# Designing a minibinder against a blue copper domain protein

The target is a blue (type 1) copper domain-containing protein from Alphaproteobacteria, or possibly one domain of it: MLQRYYIKDRISEELQVEMLEMSYSPEILYSEVGDKIIWPKSKGHNVEFIAGPTGFSPPKRSKMNKQFDVVLDIPGVYYYWCTPHKGTGMIGLIVVGKDISNKNEISNAKAVGKSKKKLAGLIEKLND

The starting binder has 71 residues: QPLVVHPGSASPEEIEEMRALLRRYRIRLSRLRKALAQANSPEVRARLRRYIRETERRYRFVRRVLRAALQ

Predicted complex (target, then binder):
């Protein structure tokens, strides 16, 4: 008799975040643990992680004009920006595993120019 | 998408998917254990331990299925 096995968390999804002229789309991405997150290449833009849950080691900032991808294995809220446009509010959040327990730490993270108000606004949008 | 595997008839593609998944779990466990070593809050530590235990359970299950498929 053949046994059938079910492996629940086996195949991660690929999620995309577009890099628009002055913003990421979506600005808040909800992903499951192990999903691959992809920023297709976009002229004049990159991805630089600023903060994340305890134990997160940020990758090197991505090269300009290049696709970037990452897998985030620690549940929690992650915060990143576009290096040259951080002052104009080009920032984003990623919520991994529906875990927002670290959102207050993220709300106190480094922010410059228009990203200060933008970060506060994005944090307010997170669901409990 | 869930992987449905019949151990007595696993294809080479299914075997490779299981190996890839085991590699992913090992990386995840390494990252979670490093995070636990840095965590000071009892609440954060408890949450990380829970994630580690769940990942270990999934790892052991996939490894058992893979071993059966290779017999």
């Amino acid at each position: 008799m053949l046994q059938r096995y079910y492996i629940k968390d086996r195949i991660s999804e690929e999620l995309q975040v577009e890099m628009l002229e002055m913003s990421y789309s979506p600005e808040i991405l909800y992903s499951e643990v192990g999903d691959k997150i992809i920023w297709p290449k976009s002229k004049g833009h990159n991805v630089e992680f600023i903060a994340g849950p305890t134990g997160f080691s940020p990758p090197k900032r991505s090269k300009m004009n290049k696709q970037f991808d990452v897998v985030l294995d620690i549940p929690g809220v992650y915060y990143y920006w576009c290096t040259p446009h951080k002052g104009t509010g080009m920032i984003g959040l990623i919520v991994v595993g529906k875990d927002i327990s670290n959102k207050n730490e993220i709300s106190n993270a480094k922010a410059v120019g228009k990203s200060k108000k933008k970060l506060a606004g994005l944090i307010e949008k997170l669901n409990d | 998408q869930p992987l449905v595997v019949h151990p007595g008839s696993a294809s080479p593609e299914e075997i490779e998917e299981m190996r890839a998944l085991l590699r992913r779990y090992r990386i995840r466990l390494s990252r979670l254990r490093k995070a636990l070593a840095q965590a000071n809050s009892p609440e954060v530590r408890a949450r990380l331990r829970r994630y580690i235990r769940e990942t270990e359970r999934r790892y052991r299950f996939v490894r058992r299925v893979l071993r059966a498929a290779l017999q």

The binder is a short strand followed by two helices. Its strand pairs with the target's strand at Y5 and I7. Its helices lie across the target's charged D9, R10 and D73 and nonpolar I74 and P75, reaching the loops that carry T54, D99 and S101. All structures and effects on binding described here are computed by a model, and none is measured.

## Helix 2 and the target's T54 loop

What happens when helix 2 gains an acid through V44->E?

Predicted binding is improved, and the mutant becomes the current lead. Both valine and glutamate only graze the target's T54, so the contacts leave the gain unexplained. A charged side chain may simply suit this lightly contacted position.

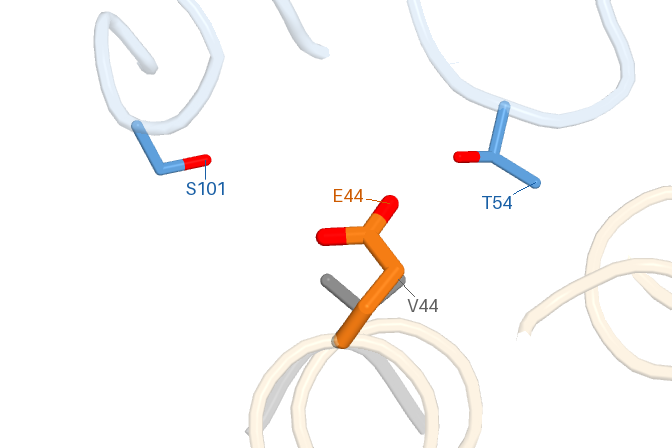
The binder's V44->E near target T54 and S101, with the old side chain in gray, the new one in orange and target residues in blue. Throughout, dashed lines are the polar contacts of just the one model drawn; the text goes by what most predictions agree on, which may be fewer bonds.

What does L48->F do one turn along the helix?

This mutant is predicted to bind more tightly and takes over as the current lead. Leucine hardly reaches the target's I74, whereas phenylalanine packs against both I74 and T54, probably filling space the smaller residue leaves open. The binder's K34 and E44 also gain hydrogen bonds to target S57 and T54, respectively, while its L32 loses its packing against I74.

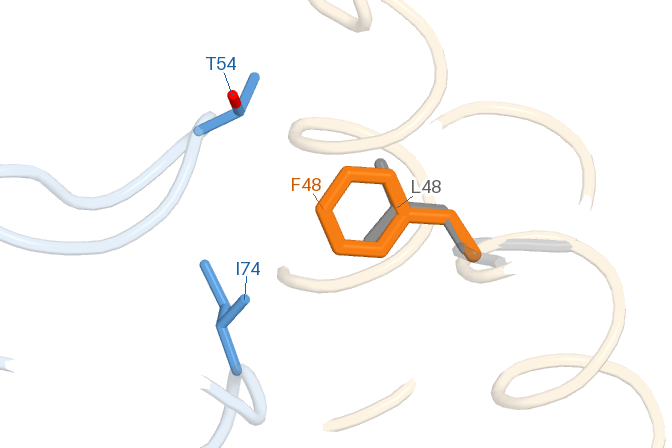
The binder's L48->F beside target T54 and I74.

## The paired strand and the edges of the site

How does the binder's strand respond to L3->M?

Predicted binding is unchanged, so leucine stays. Methionine keeps the backbone hydrogen bond and packing with target I7, and adds contact with R10. Strand pairing runs through the backbone, which may be why either nonpolar side chain serves.

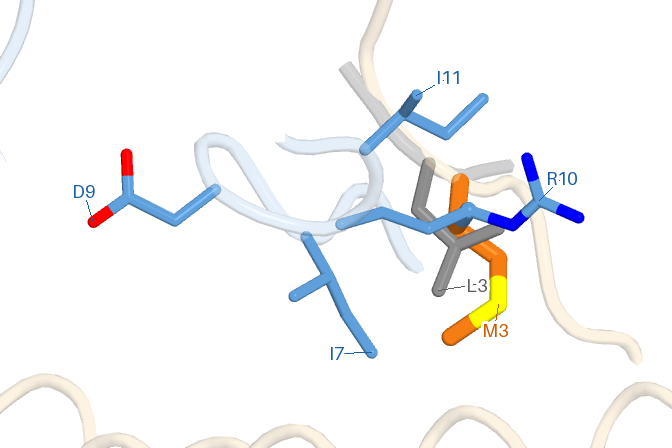
The binder's L3->M among target I7, D9, R10 and I11.

What comes of Q38->L/E44->I, one mutation in each helix?

The pair brings a large predicted loss and is dropped. The binder's Q38 hydrogen-bonds to the backbone of target G55, and its E44 to T54. Neither nonpolar replacement can make such bonds: leucine just brushes the loop, and isoleucine has no lasting target contact. Losing both polar groups without gaining packing there is a plausible cause, though the two effects cannot be separated.

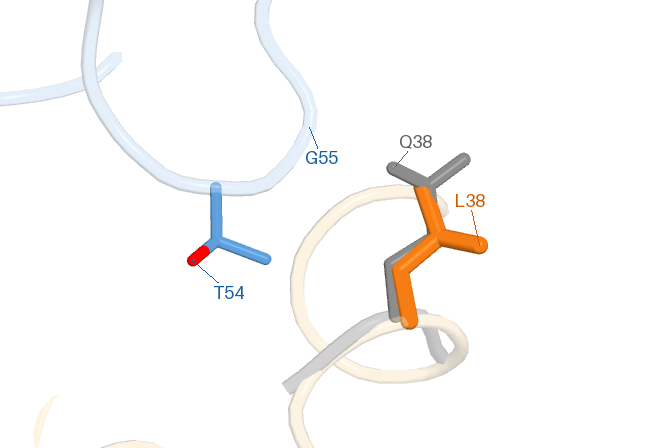
The binder's Q38->L beside target T54 and G55.

What about H6->N, in the loop after the binder's strand?

The mutant ranks level with the current lead and is not kept. Histidine packs against target R4, while the smaller asparagine only skims L2 and Q3, suggesting that the R4 contact contributes little.

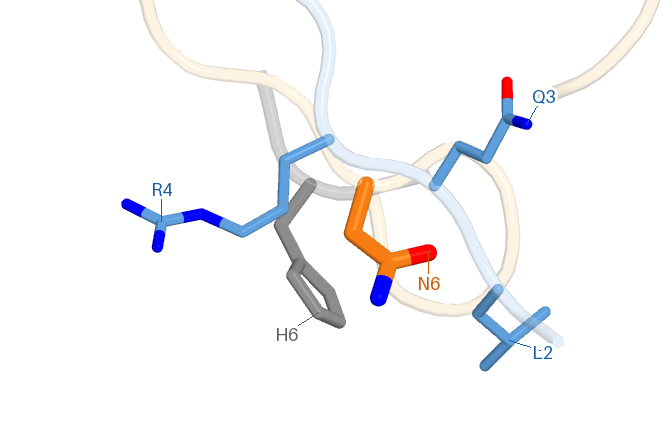
The binder's H6->N near target L2, Q3 and R4.

How does H6->W/F61->M compare?

Predicted binding holds steady, and the current lead stands. Tryptophan extends the loop's packing from target R4 to Q3. In helix 2, methionine gives up phenylalanine's packing on target I7 and has only a faint contact with Y6. The changes could offset each other, or both could be minor.

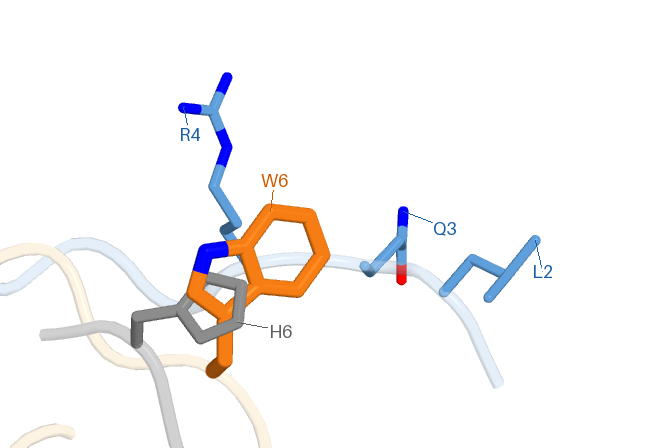
The binder's H6->W near target L2, Q3 and R4.

## The helices and the target's aspartates

What is the effect of I27->V in helix 1?

There is no predicted gain or loss, and isoleucine remains. Both residues sit at the fringe of target D73, so removing one carbon alters little at the interface.

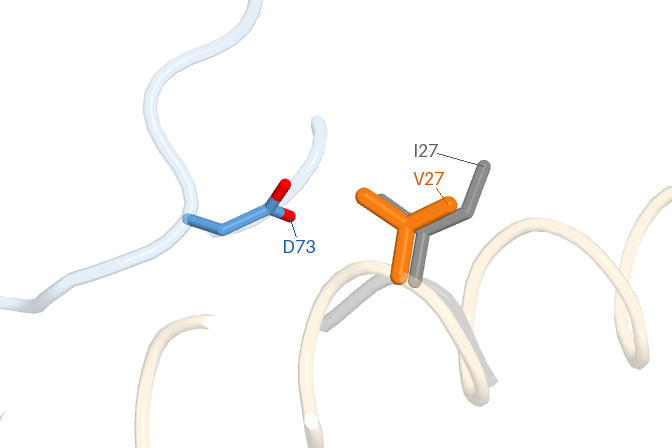
The binder's I27->V near target D73.

Where does R47->S/R58->K leave helix 2?

The mutant ranks higher, and both mutations join the current lead. R47 packs against and hydrogen-bonds to target S101, whereas the short serine hydrogen-bonds to D99. At binder position 58, lysine preserves arginine's packing and salt bridge with target D9.

Elsewhere, the binder's L21 gains packing on target D9, and its A39 on T54. Its E44 trades packing on T54 for a hydrogen bond to that residue's backbone, while its K34 and Q38 lose their hydrogen bonds. The helices may settle more favorably, but neither mutation can be credited alone.

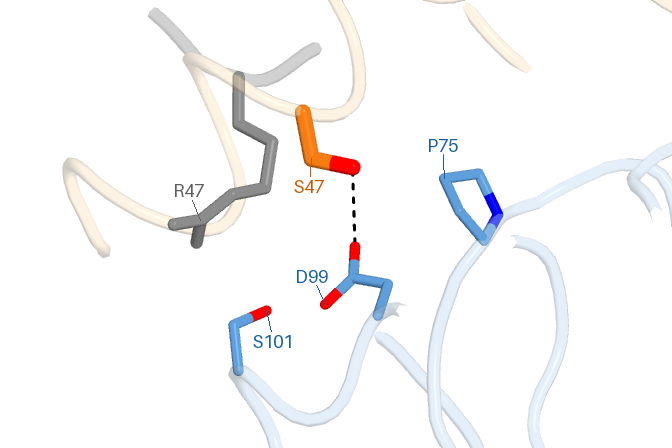
The binder's R47->S near target P75, D99 and S101.

Does E43->D, in helix 2, make a difference?

Predicted binding is about the same, and the mutation is set aside. Aspartate keeps the negative charge on a shorter side chain and, like glutamate, scarcely meets target S101.

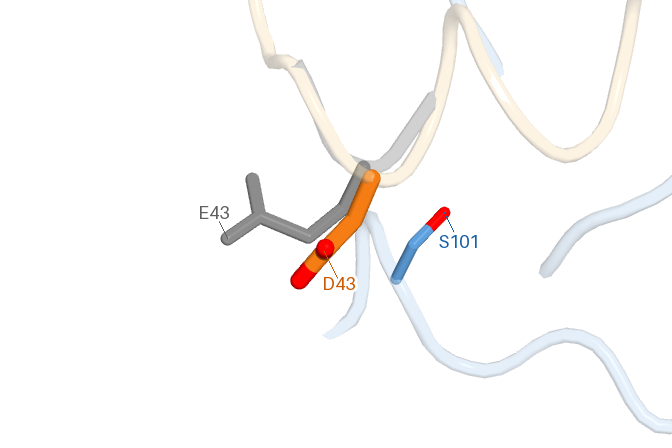
The binder's E43->D near target S101.

How does helix 1 take L32->F?

The mutant is predicted to bind much more weakly, so leucine is retained. Leucine lies lightly against target D73, I74 and P75. Phenylalanine packs on I74, but the binder's A35 loses its own packing there, and its L21 loses packing on target D9 and R10. The ring seems to disturb the seating of the helix, at a cost that new backbone hydrogen bonds to target V71 and G55 do not repay.

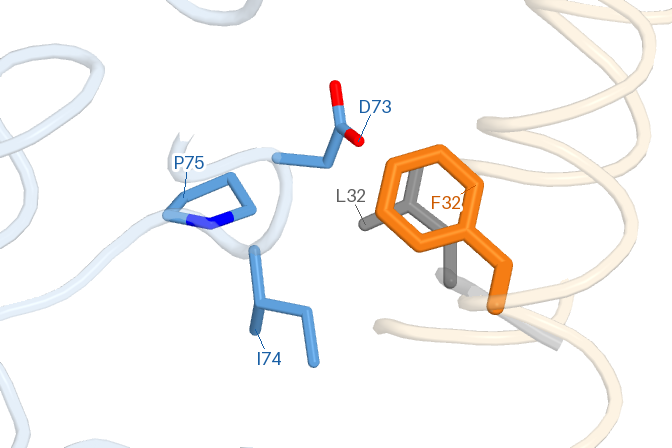
The binder's L32->F beside target D73, I74 and P75.

What follows from L21->Q/S47->M?

Predicted binding is sharply reduced, and neither mutation is carried forward. In helix 1, leucine packs against target D9 and R10, while the polar glutamine barely reaches D9. In helix 2, methionine cannot reproduce serine's hydrogen bond to target D99. The whole binder shifts, losing the salt bridge from its R24 to target D73 and the packing of its A35 and A39, although it forms some contacts around T54. Either mutation, or both, could be responsible.

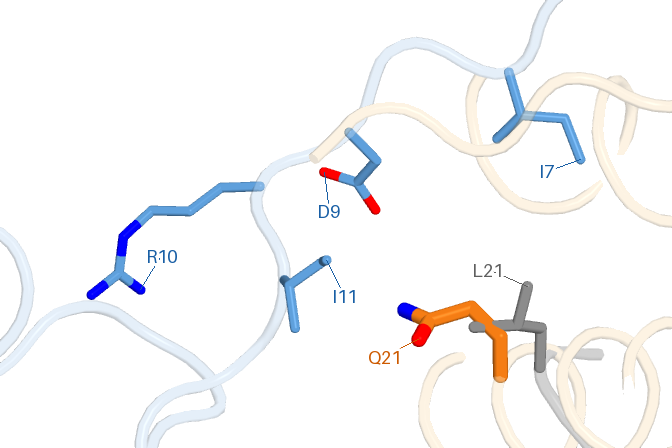
The binder's L21->Q among target I7, D9, R10 and I11.

## The rim and the D9 contact

How does H6->R/E44->P fare?

It ranks alongside the current lead, which stays in place. Arginine packs on target R4 but brings two positive charges together. Proline, early in helix 2, gives up glutamate's hydrogen bonds to target T54 and rests against S101. Those bonds therefore appear dispensable, at least in this combination.

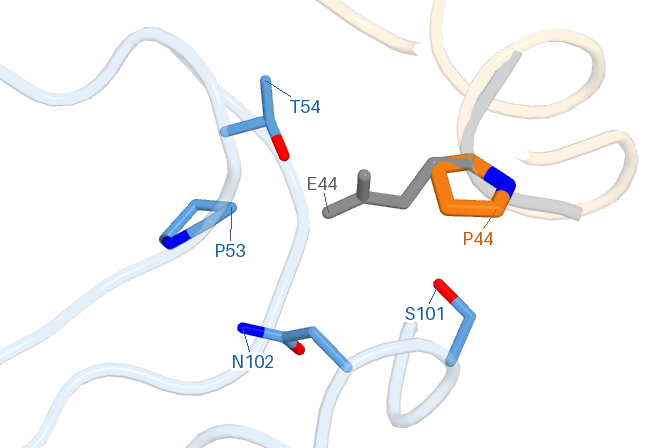
The binder's E44->P near target P53, T54, S101 and N102.

What does Y25->G do in helix 1?

The result is a large predicted loss, and tyrosine stays. It both packs against and hydrogen-bonds to target D9, and glycine can do neither. The binder's L21 also loses its packing on D9, and its R24 the salt bridge to target D73. Tyrosine probably anchors this stretch, though glycine's tendency to loosen helices may add to the effect.

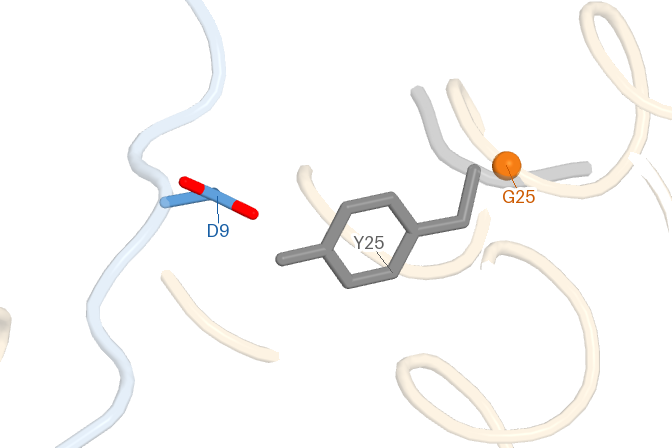
The binder's Y25->G beside target D9.

How does H6->F affect the loop after the strand?

Predicted binding is unchanged, and the mutation is not adopted. Phenylalanine packs on target L2 and R4, which histidine only brushes in the current lead. With asparagine, tryptophan and arginine also appearing in mutants that rank level, this position looks permissive.

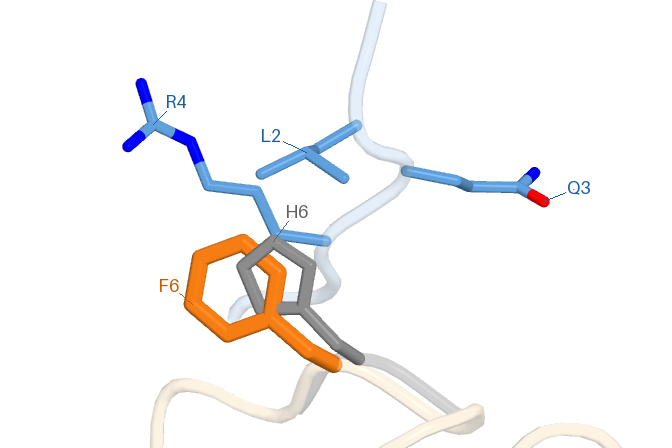
The binder's H6->F near target L2, Q3 and R4.

What if E43->A removes a charge from helix 2?

The ranking does not move, and glutamate is kept. Alanine has the same marginal contact with target S101. Taken with the aspartate mutant, this suggests that neither length nor charge matters much here.

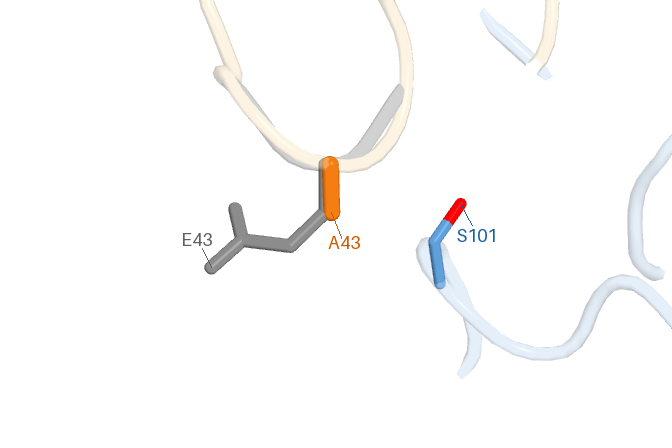
The binder's E43->A near target S101.

What does Q38->H bring to the end of helix 1?

The mutant is predicted to bind about as tightly as the current lead, which it does not replace. Glutamine in this design only skirts target T54 and G55, and histidine skirts T54, so one polar residue stands in for another with little at stake.

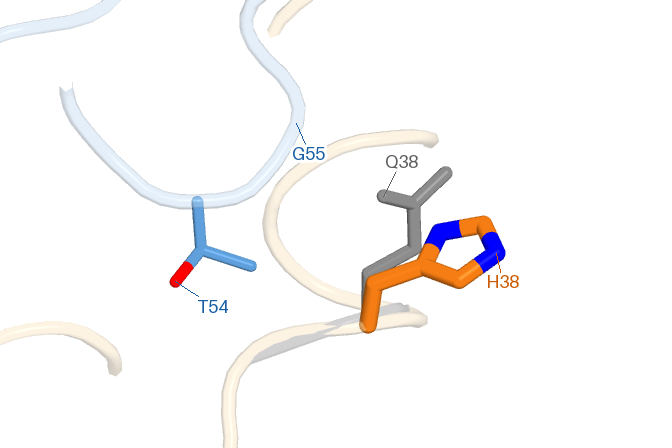
The binder's Q38->H near target T54 and G55.

## The assembled interface

The best design carries V44->E/R47->S/L48->F/R58->K. It ranks far higher than the start, and its interface is predicted with confidence.

Its sequence is: QPLVVHPGSASPEEIEEMRALLRRYRIRLSRLRKALAQANSPEERASFRRYIRETERKYRFVRRVLRAALQ

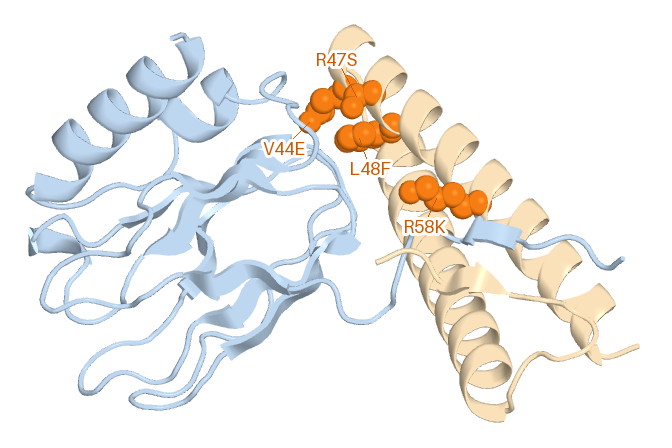
The final complex, with the target in pale blue, the binder in pale orange and side chains that differ from the start as orange spheres.

What does this target want from a binder?

The predictions favor a strand whose backbone pairs with target Y5 and I7 through binder positions 5 and 3, flanked by nonpolar residues such as the binder's M18, V62 and V65. They also favor opposite charges along the helices: the binder's R24, R28 and R31 meet target D73, its K58 meets D9, and its E17 meets R10. Most of these contacts persist without being tested directly.

The clearest predicted preferences are for tyrosine at binder position 25, against target D9, and phenylalanine at 48, against target I74 and P75. Glutamate ranks above valine at binder position 44, though its hydrogen bonds seem optional. Serine at 47 and lysine at 58 are favored as a pair, while binder positions 3, 6, 27, 38 and 43 allow some variety.

The predictions argue against glycine at binder position 25, phenylalanine at 32, nonpolar replacements at both 38 and 44, and glutamine at 21 together with methionine at 47. Extra bulk near target I74 is favored from position 48 but not from 32, so a new contact seems worthwhile only when the rest of the interface stays seated.